# Shaping a nanobody against a bacterial oxidoreductase domain

The target is a bacterial pyridine nucleotide-disulphide oxidoreductase dimerisation domain-containing protein.

Target sequence: MAYTGLNEVEARRAGFHPVSGFVTVQSRATAYPGASPIHIRLVADRPTGRLLGAQMVGKEGAVGRTNVVAACLHRPTPLEELALMDLCYAPPFSPSWDPLHIAAQECLKKF

Starting nanobody, numbered sequentially along the chain: QVQLQESGGGLVQPGGSLRLSCAASGTTLSNRRMGWYRQAPGKERELVASINGYDKPFYAESVEGRFTISRDNVKNTLYLQMNSLKPEDTAMYYCRDFYTDSWGQGTQVTVSS

Co-folded model of the target and the binder:
């Protein structure tokens, strides 16, 4: 279990207008050994799309992806940047479909 | 180079309507967070409305129910329909592309009898 930044309650107390996106996806492509479910909640500010926080649960990959969000929180970062962020992934034809991209897209749909 | 150009401002009586336009060049508006801000004399610039790439809008409480943000991806243009205008809406209105953090030059809206 990992988290960074603000949850919805904390965001409201800080004067933001939070919106959350929640997804359950595989930590890796299902063709690769070690794929397991990862549950991702992203919290963003509705007026500006600013990323405010994340909470994640999974057997693998939750801490690493939470650190990506933590790095984004060092400055005001629109959720749209996370959705398009080029995250390194190893295979020769590595499309950027990271669970974080999926979570950001789903959160943007909830606005 | 991204350029944003606002138009459609002017002088209108209280209760009247205006439609602001923001034409973009050097970028496309599709799938981008865009917004309208305003700045009255002696005040800080404030967010009026925004729209994300899924056309989900946000409105400041002061304009909720009176203003509508929209975009036309074919014309590459952002709009703000302003109805039931009040003297308090008098300001310079600015278009913003949140992705590039680009701003237009502004268009003046004056609501006066």
């Amino acid at each position: 279990m990992a988290y960074t930044g603000l949850n919805e309650v904390e965001a409201r107390r800080a004067g933001f207008h939070p919106v959350s996106g929640f997804v359950t996806v595989q930590s890796r492509a299902t063709a690769y050994p070690g794929a397991s479910p990862i549950h991702i909640r992203l919290v963003a500010d509705r007026p500006t799309g600013r990323l405010l926080g994340a909470q994640m649960v999974g057997k693998e990959g939750a801490v690493g992806r939470t650190n990506v969000v933590a790095a984004c929180l060092h400055r005001p970062t629109p959720l749209e940047e996370l959705a398009l962020m080029d995250l390194c992934y190893a295979p020769p034809f590595s499309p950027s479909w990271d669970p974080l991209h999926i979570a950001a897209q789903e959160c943007l749909k909830k606005f | 180079q991204v350029q944003l150009q606002e138009s459609g401002g002017g002088l209108v009586q209280p209760g009247g309507s205006l439609r602001l336009s923001c034409a973009a060049s050097g970028t496309t508006l599709s799938n981008r967070r865009m917004g309208w801000y305003r700045q009255a004399p002696g005040k800080e610039r404030e967010l009026v409305a925004s729209i994300n790439g899924y056309d989900k809008p946000f409105y400041a409480e002061s304009v909720e129910g009176r203003f509508t943000i929209s975009r036309d991806n074919v014309k590459n243009t952002l709009y703000l329909q302003m109805n039931s205008l009040k003297p308090e809406d008098t300001a310079m209105y600015y278009c913003r592309d949140f992705y590039t953090d680009s701003w237009g030059q502004g268009t003046q809206v004056t609501v006066s009898s």

Every structure and binding effect described here is inferred by computation, not observed in an experiment.

## 1. F58W

The binder's Phe58, in CDR2, rests against the target's Arg46 and Pro47. What does a larger ring do here?

The calculation favors it. Trp58 touches the same loop residues, probably covering them more fully. This variant becomes the template.

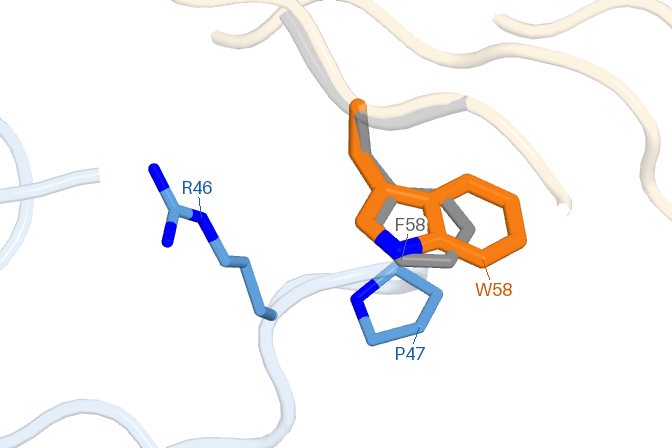
F58W beside the target's Arg46 and Pro47, with the old side chain gray, the new one orange and target residues blue. In every panel, a dashed line is a polar contact in that particular model; only those that persist from model to model count as bonds in the text.

## 2. R33H

Arg33, in CDR1, hydrogen-bonds to the backbone of the target's Thr48, packs against Thr48, Gly49 and Glu80, and forms a salt bridge with Glu80. How does histidine compare?

It is expected to help greatly. His33 loses the salt bridge but keeps the packing and hydrogen-bonds to the backbone of Pro47 and Gly49. The binder's Asn52 now packs on the target's Leu108, and its Gly53 backbone bonds to Glu80. The compact ring seems to let CDR2 settle closer. R33H joins the template.

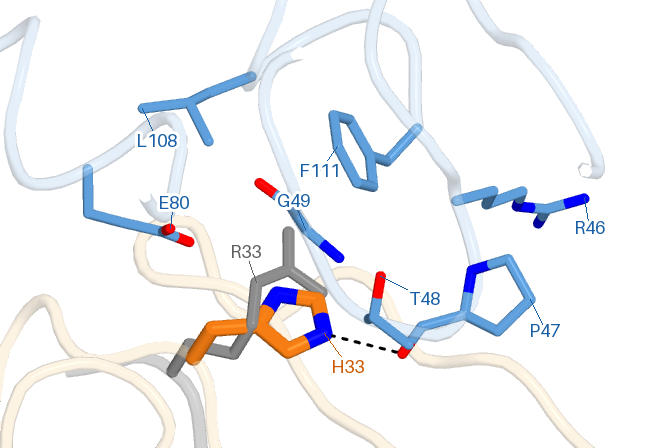
R33H with the target's Pro47, Thr48, Gly49 and Glu80.

## 3. H33L

His33 both packs against the target's Pro47–Gly49 loop and bonds to its backbone. Can leucine take over?

The calculation strongly disfavors this variant, and no reliable pose emerges. Leucine offers similar bulk, but its side chain cannot hydrogen-bond, which probably matters against exposed backbone.

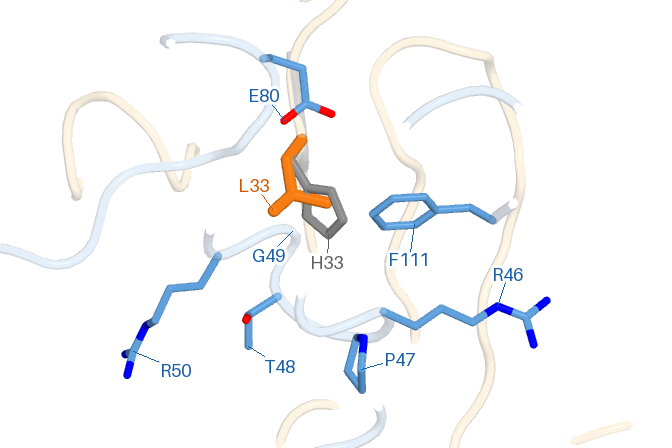
H33L, overlaid on the template's pose, near the target's Pro47, Thr48, Gly49 and Glu80.

## 4. S50D

Ser50, in CDR2, hydrogen-bonds to the backbone of the target's Pro47. What happens with aspartate?

A large penalty is predicted, and the binder's placement becomes uncertain. Proline's backbone offers only a carbonyl acceptor, so a charged aspartate, with no hydrogen to donate, is probably a poor partner.

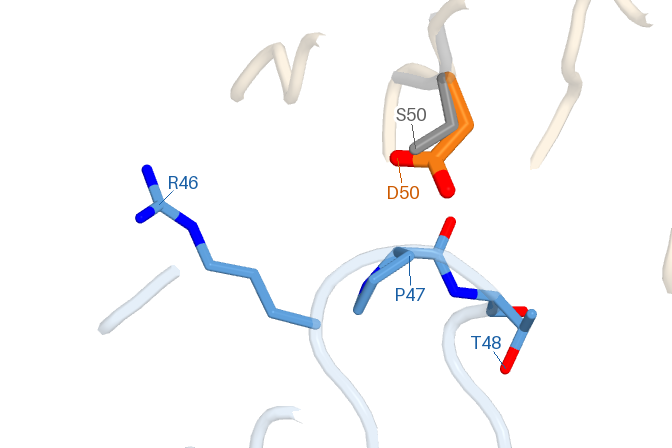
S50D, overlaid on the template's pose, near the target's Arg46, Pro47 and Thr48.

## 5. H33N

Asparagine shares some of the hydrogen-bonding ability that His33 uses on the target's Pro47 and Gly49. How does it fare there?

It is expected to hurt badly, leaving no dependable pose. Taken with leucine, this suggests that the site needs both polar groups and enough side chain to pack, as histidine and arginine provide.

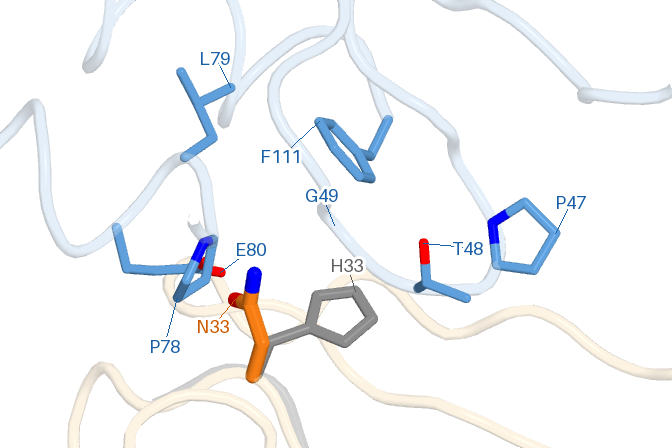
H33N, overlaid on the template's pose, near the target's Pro47, Thr48, Gly49 and Glu80.

## 6. P57Q

Pro57, in CDR2, only grazes the target's Arg46. What does a flexible, polar glutamine change?

The calculation sees little difference. Gln57 makes no lasting target contact, suggesting that this side chain lies outside the working interface. The template keeps proline.

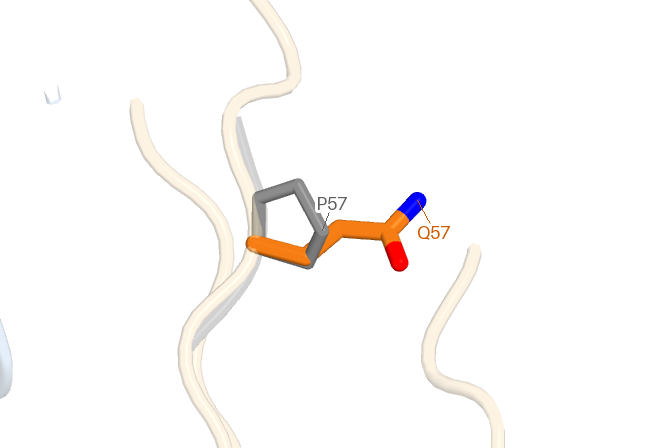
P57Q, with no target residue close enough to be drawn.

## 7. Y99R

In the template, Tyr99 of CDR3 packs against the target's helical Glu81. How does a positive charge suit this spot?

It is heavily disfavored by the calculation. Arg99 keeps the packing and forms a salt bridge with Glu81, but the binder's Asn52 loses its hold on the target's Leu108 and Phe111. The new pairing may shift the binder at the expense of CDR2.

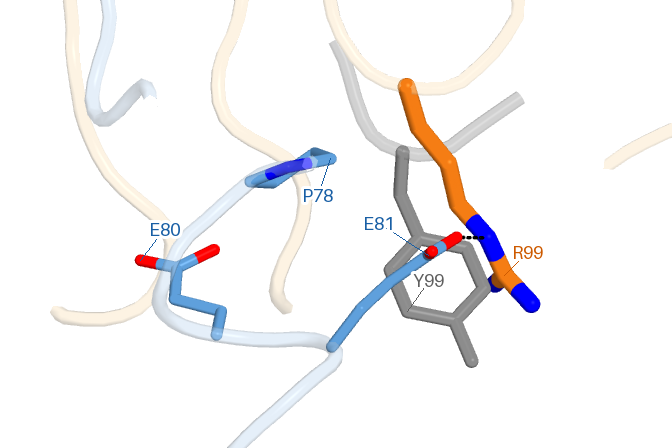
Y99R with the target's Pro78, Glu80 and Glu81.

## 8. N52V

Asn52, in CDR2, hydrogen-bonds to the backbone of the target's Leu108 and packs against Leu108 and Phe111. What does valine do among these hydrophobic neighbors?

The replacement is expected to hurt severely, and no convincing complex is modelled. Valine's side chain cannot make the backbone hydrogen bond, which may matter more than matching the nonpolar surroundings.

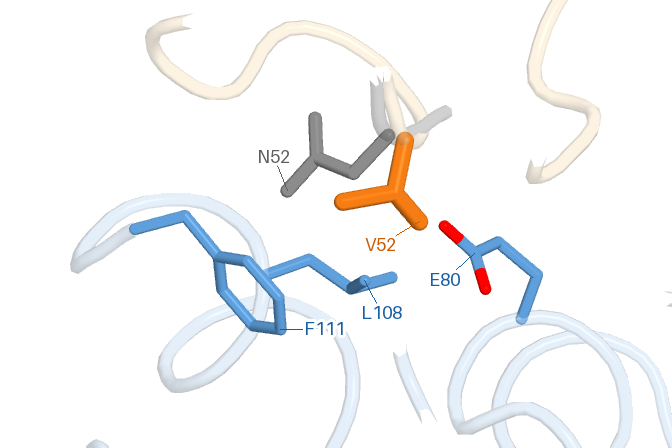
N52V, overlaid on the template's pose, near the target's Glu80, Leu108 and Phe111.

## 9. P57T

Pro57 again starts out just brushing the target's Arg46. Does threonine make a difference?

It is expected neither to help nor to hurt appreciably. The Thr57 backbone gains a hydrogen bond to Arg46, but such a peripheral bond may merely replace one to water. Proline stays.

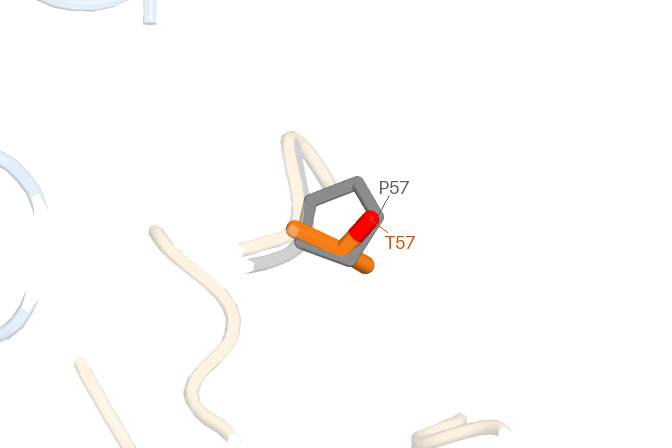
P57T, with no target residue near enough to appear.

## 10. S50W

The binder's Ser50 meets the target's Pro47 backbone with a small hydroxyl. What follows from putting tryptophan there?

The calculation comes down hard against it and finds no trustworthy pose. The ring probably crowds the loop. Together with aspartate, it points to a need for a small, neutral donor.

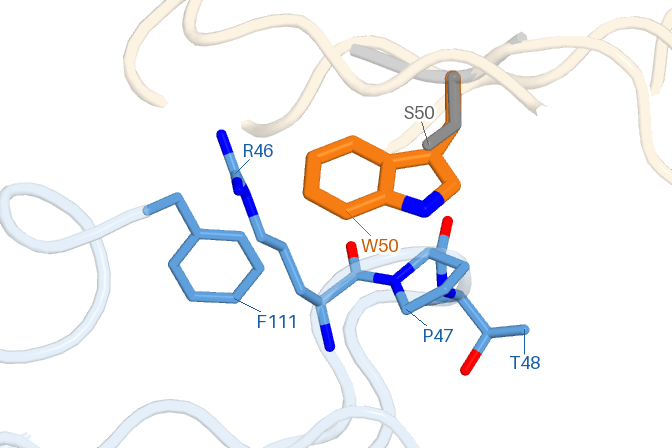
S50W, overlaid on the template's pose, near the target's Arg46, Pro47, Thr48 and Phe111.

## 11. N52P

The binder's Asn52 bonds to the target's Leu108 and leans on Phe111. How does a rigid proline behave in its place?

It is strongly disfavored by the calculation, with the binding position left unresolved. Like valine, proline lacks a side-chain donor, and it may also distort CDR2.

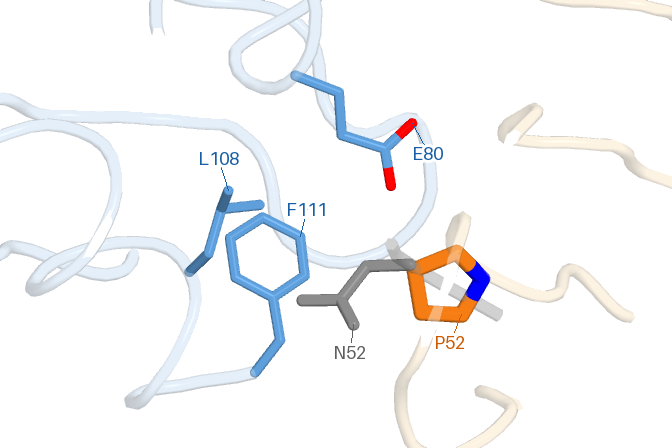
N52P with the target's Glu80, Leu108 and Phe111.

## 12. Y54E

Tyr54, in CDR2, lies against the target's Gln105, Leu108 and Lys109. What does glutamate do next to that lysine?

It is expected to hurt a great deal. Glu54 finds no steady partner, the binder's Asn52 lets go of Leu108, and His33 loses its bond to the target's Gly49. This helix apparently wants nonpolar packing, which the lysine's hydrocarbon stem can also supply.

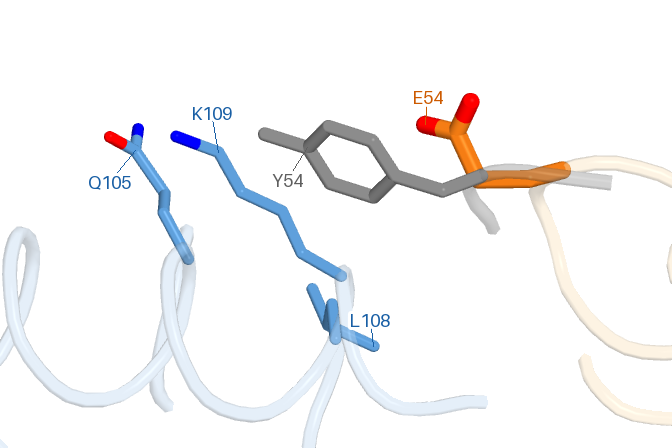
Y54E with the target's Gln105, Leu108 and Lys109.

## 13. K56W+F98N

Lys56, in CDR2, packs on the target's Lys109 and Phe111, while Phe98, in CDR3, packs on Thr48. What if one position gains a ring and the other loses one?

The calculation disfavors the pair by a wide margin and yields no credible pose. Crowding by Trp56 or lost packing at Asn98 could be responsible, but the two cannot be separated.

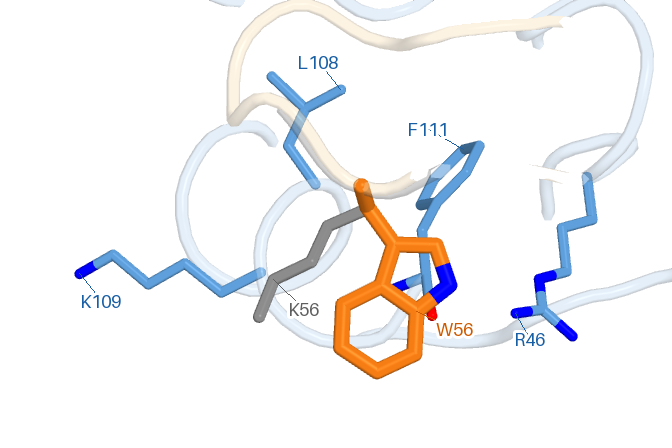
K56W, overlaid on the template's pose, near the target's Arg46, Leu108, Lys109 and Phe111.

## 14. R32H+Y54I

Arg32, in CDR1, makes only glancing contact with the target's Glu80, and Tyr54 covers Gln105, Leu108 and Lys109. How do histidine and isoleucine do together?

The pair is expected to help. His32 remains marginal, while Ile54 gives up Gln105 but still packs on Leu108 and Lys109. The binder's Tyr99 adds contacts with the target's Glu80 and Leu84. The binder may sit more snugly, though neither replacement can be credited alone. Both enter the template.

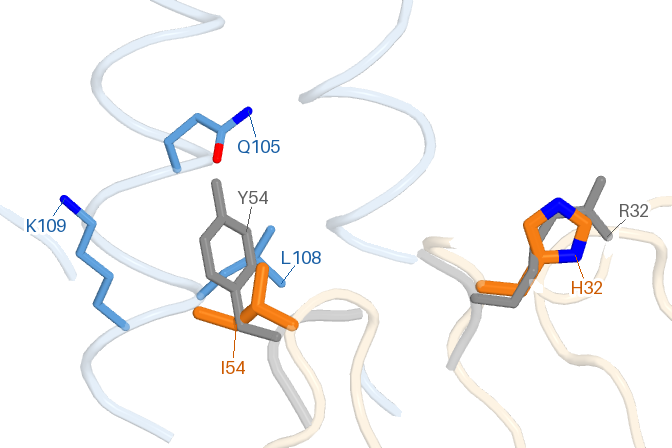
Y54I, from the R32H+Y54I variant, with the target's Gln105, Leu108 and Lys109.

## 15. K56F+Y99K

The binder's Lys56 now rests on the target's Phe111, and its Tyr99 on Glu80, Glu81 and Leu84. What comes of trading lysine for a ring at one site and the reverse at the other?

This is expected to hurt substantially. Phe56 lands on the patch that Tyr99 occupied, while Lys99 scarcely reaches the target's Pro47. The binder appears to have reoriented, and either replacement could be the cause.

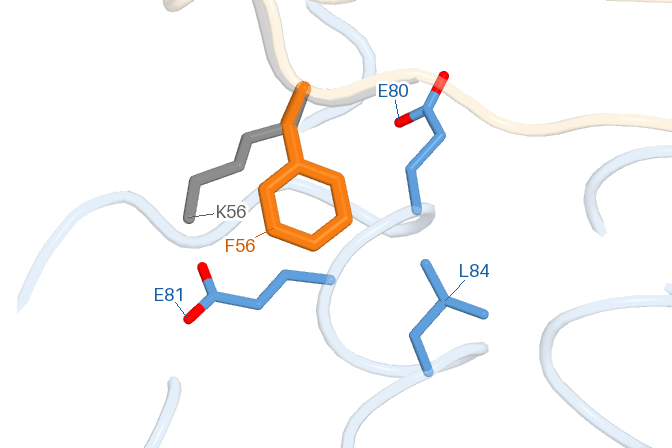
K56F beside the target's Glu80, Glu81 and Leu84, with the old binder overlaid on the new pose.

## 16. H33R+Y99F

His33 bonds to the target's Pro47, Gly49 and now Glu80, while Tyr99 packs on Glu80, Glu81 and Leu84. What happens when arginine returns and the tyrosine loses its hydroxyl?

The calculation disfavors the combination. Arg33 regains its salt bridge and Thr48 bond and touches Phe111, but lacks histidine's two backbone bonds. Phe99 keeps tyrosine's packing. The binder's Phe98 gains the target's Pro78, while Asn52 loses Phe111. Variant 2 makes arginine the likelier cause, although Y99F is never tested alone.

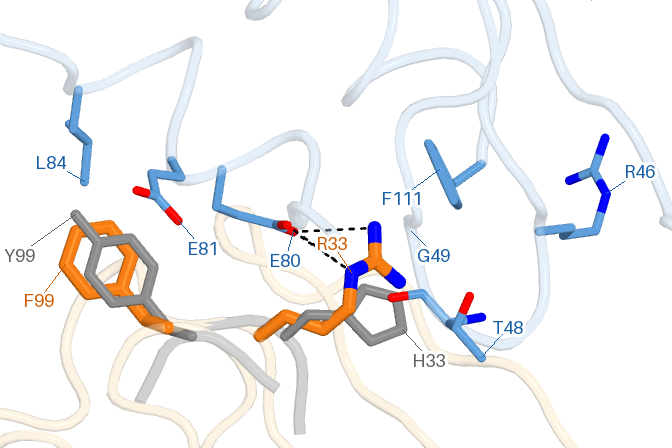
H33R+Y99F with the target's Thr48, Gly49, Glu80, Glu81, Leu84 and Phe111.

## 17. Y99D

The binder's Tyr99 spans the target's Glu80, Glu81 and Leu84. How does aspartate suit that surface?

It is sharply disfavored by the calculation, with no well-defined pose. Repulsion from the glutamates is plausible, but arginine also fared poorly, so the shared problem may be replacing a neutral ring with a charge.

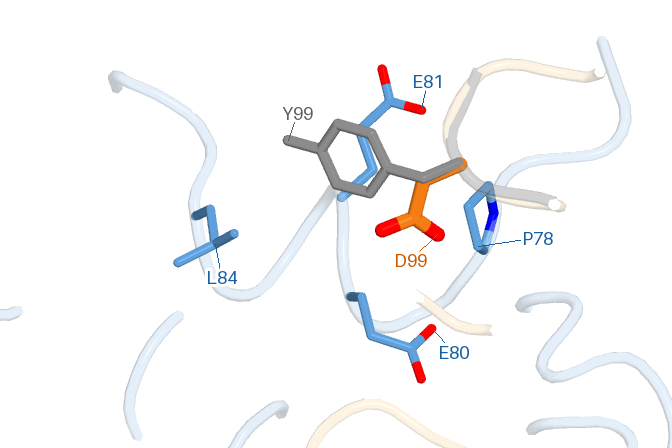
Y99D, overlaid on the template's pose, near the target's Pro78, Glu80, Glu81 and Leu84.

## What this target wants

The best design is variant 14, carrying R32H+R33H+Y54I+F58W. The calculation strongly favors it over the start and models its interface with confidence.

Final sequence: QVQLQESGGGLVQPGGSLRLSCAASGTTLSNHHMGWYRQAPGKERELVASINGIDKPWYAESVEGRFTISRDNVKNTLYLQMNSLKPEDTAMYYCRDFYTDSWGQGTQVTVSS

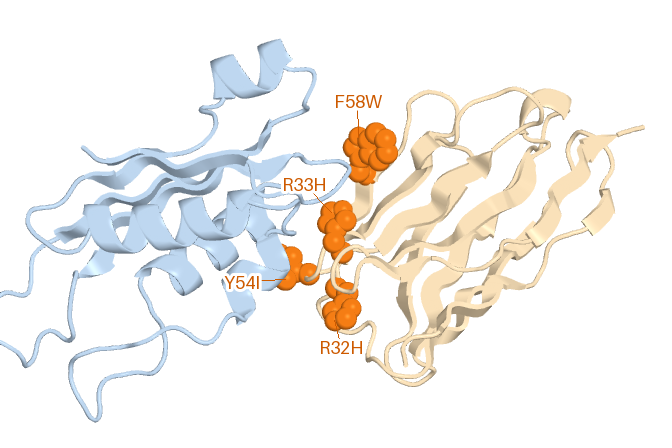
The final complex, with the target pale blue, the binder pale orange and side chains that differ from the start as orange spheres.

At the core, the predictions favor precise hydrogen bonds to the target's backbone: the binder's His33 to Pro47 and Gly49, its small Ser50 to Pro47, and its Asn52 to Leu108.

Around these bonds they favor packing. Trp58 covers the target's Arg46 and Pro47, an uncharged residue such as Ile54 meets Leu108 and Lys109, and the ring of Tyr99 spans Glu80, Glu81 and Leu84. The binder's Leu47, Lys56 and Phe98 also touch the target, but their individual importance is untested. Position 57 tolerates both alternatives tried.

The predictions argue against leucine or asparagine at 33, bulk or negative charge at 50, and loss of the side-chain donor at 52. They also discourage glutamate at 54 and either charge at 99, even where an opposite charge lies close by on the target.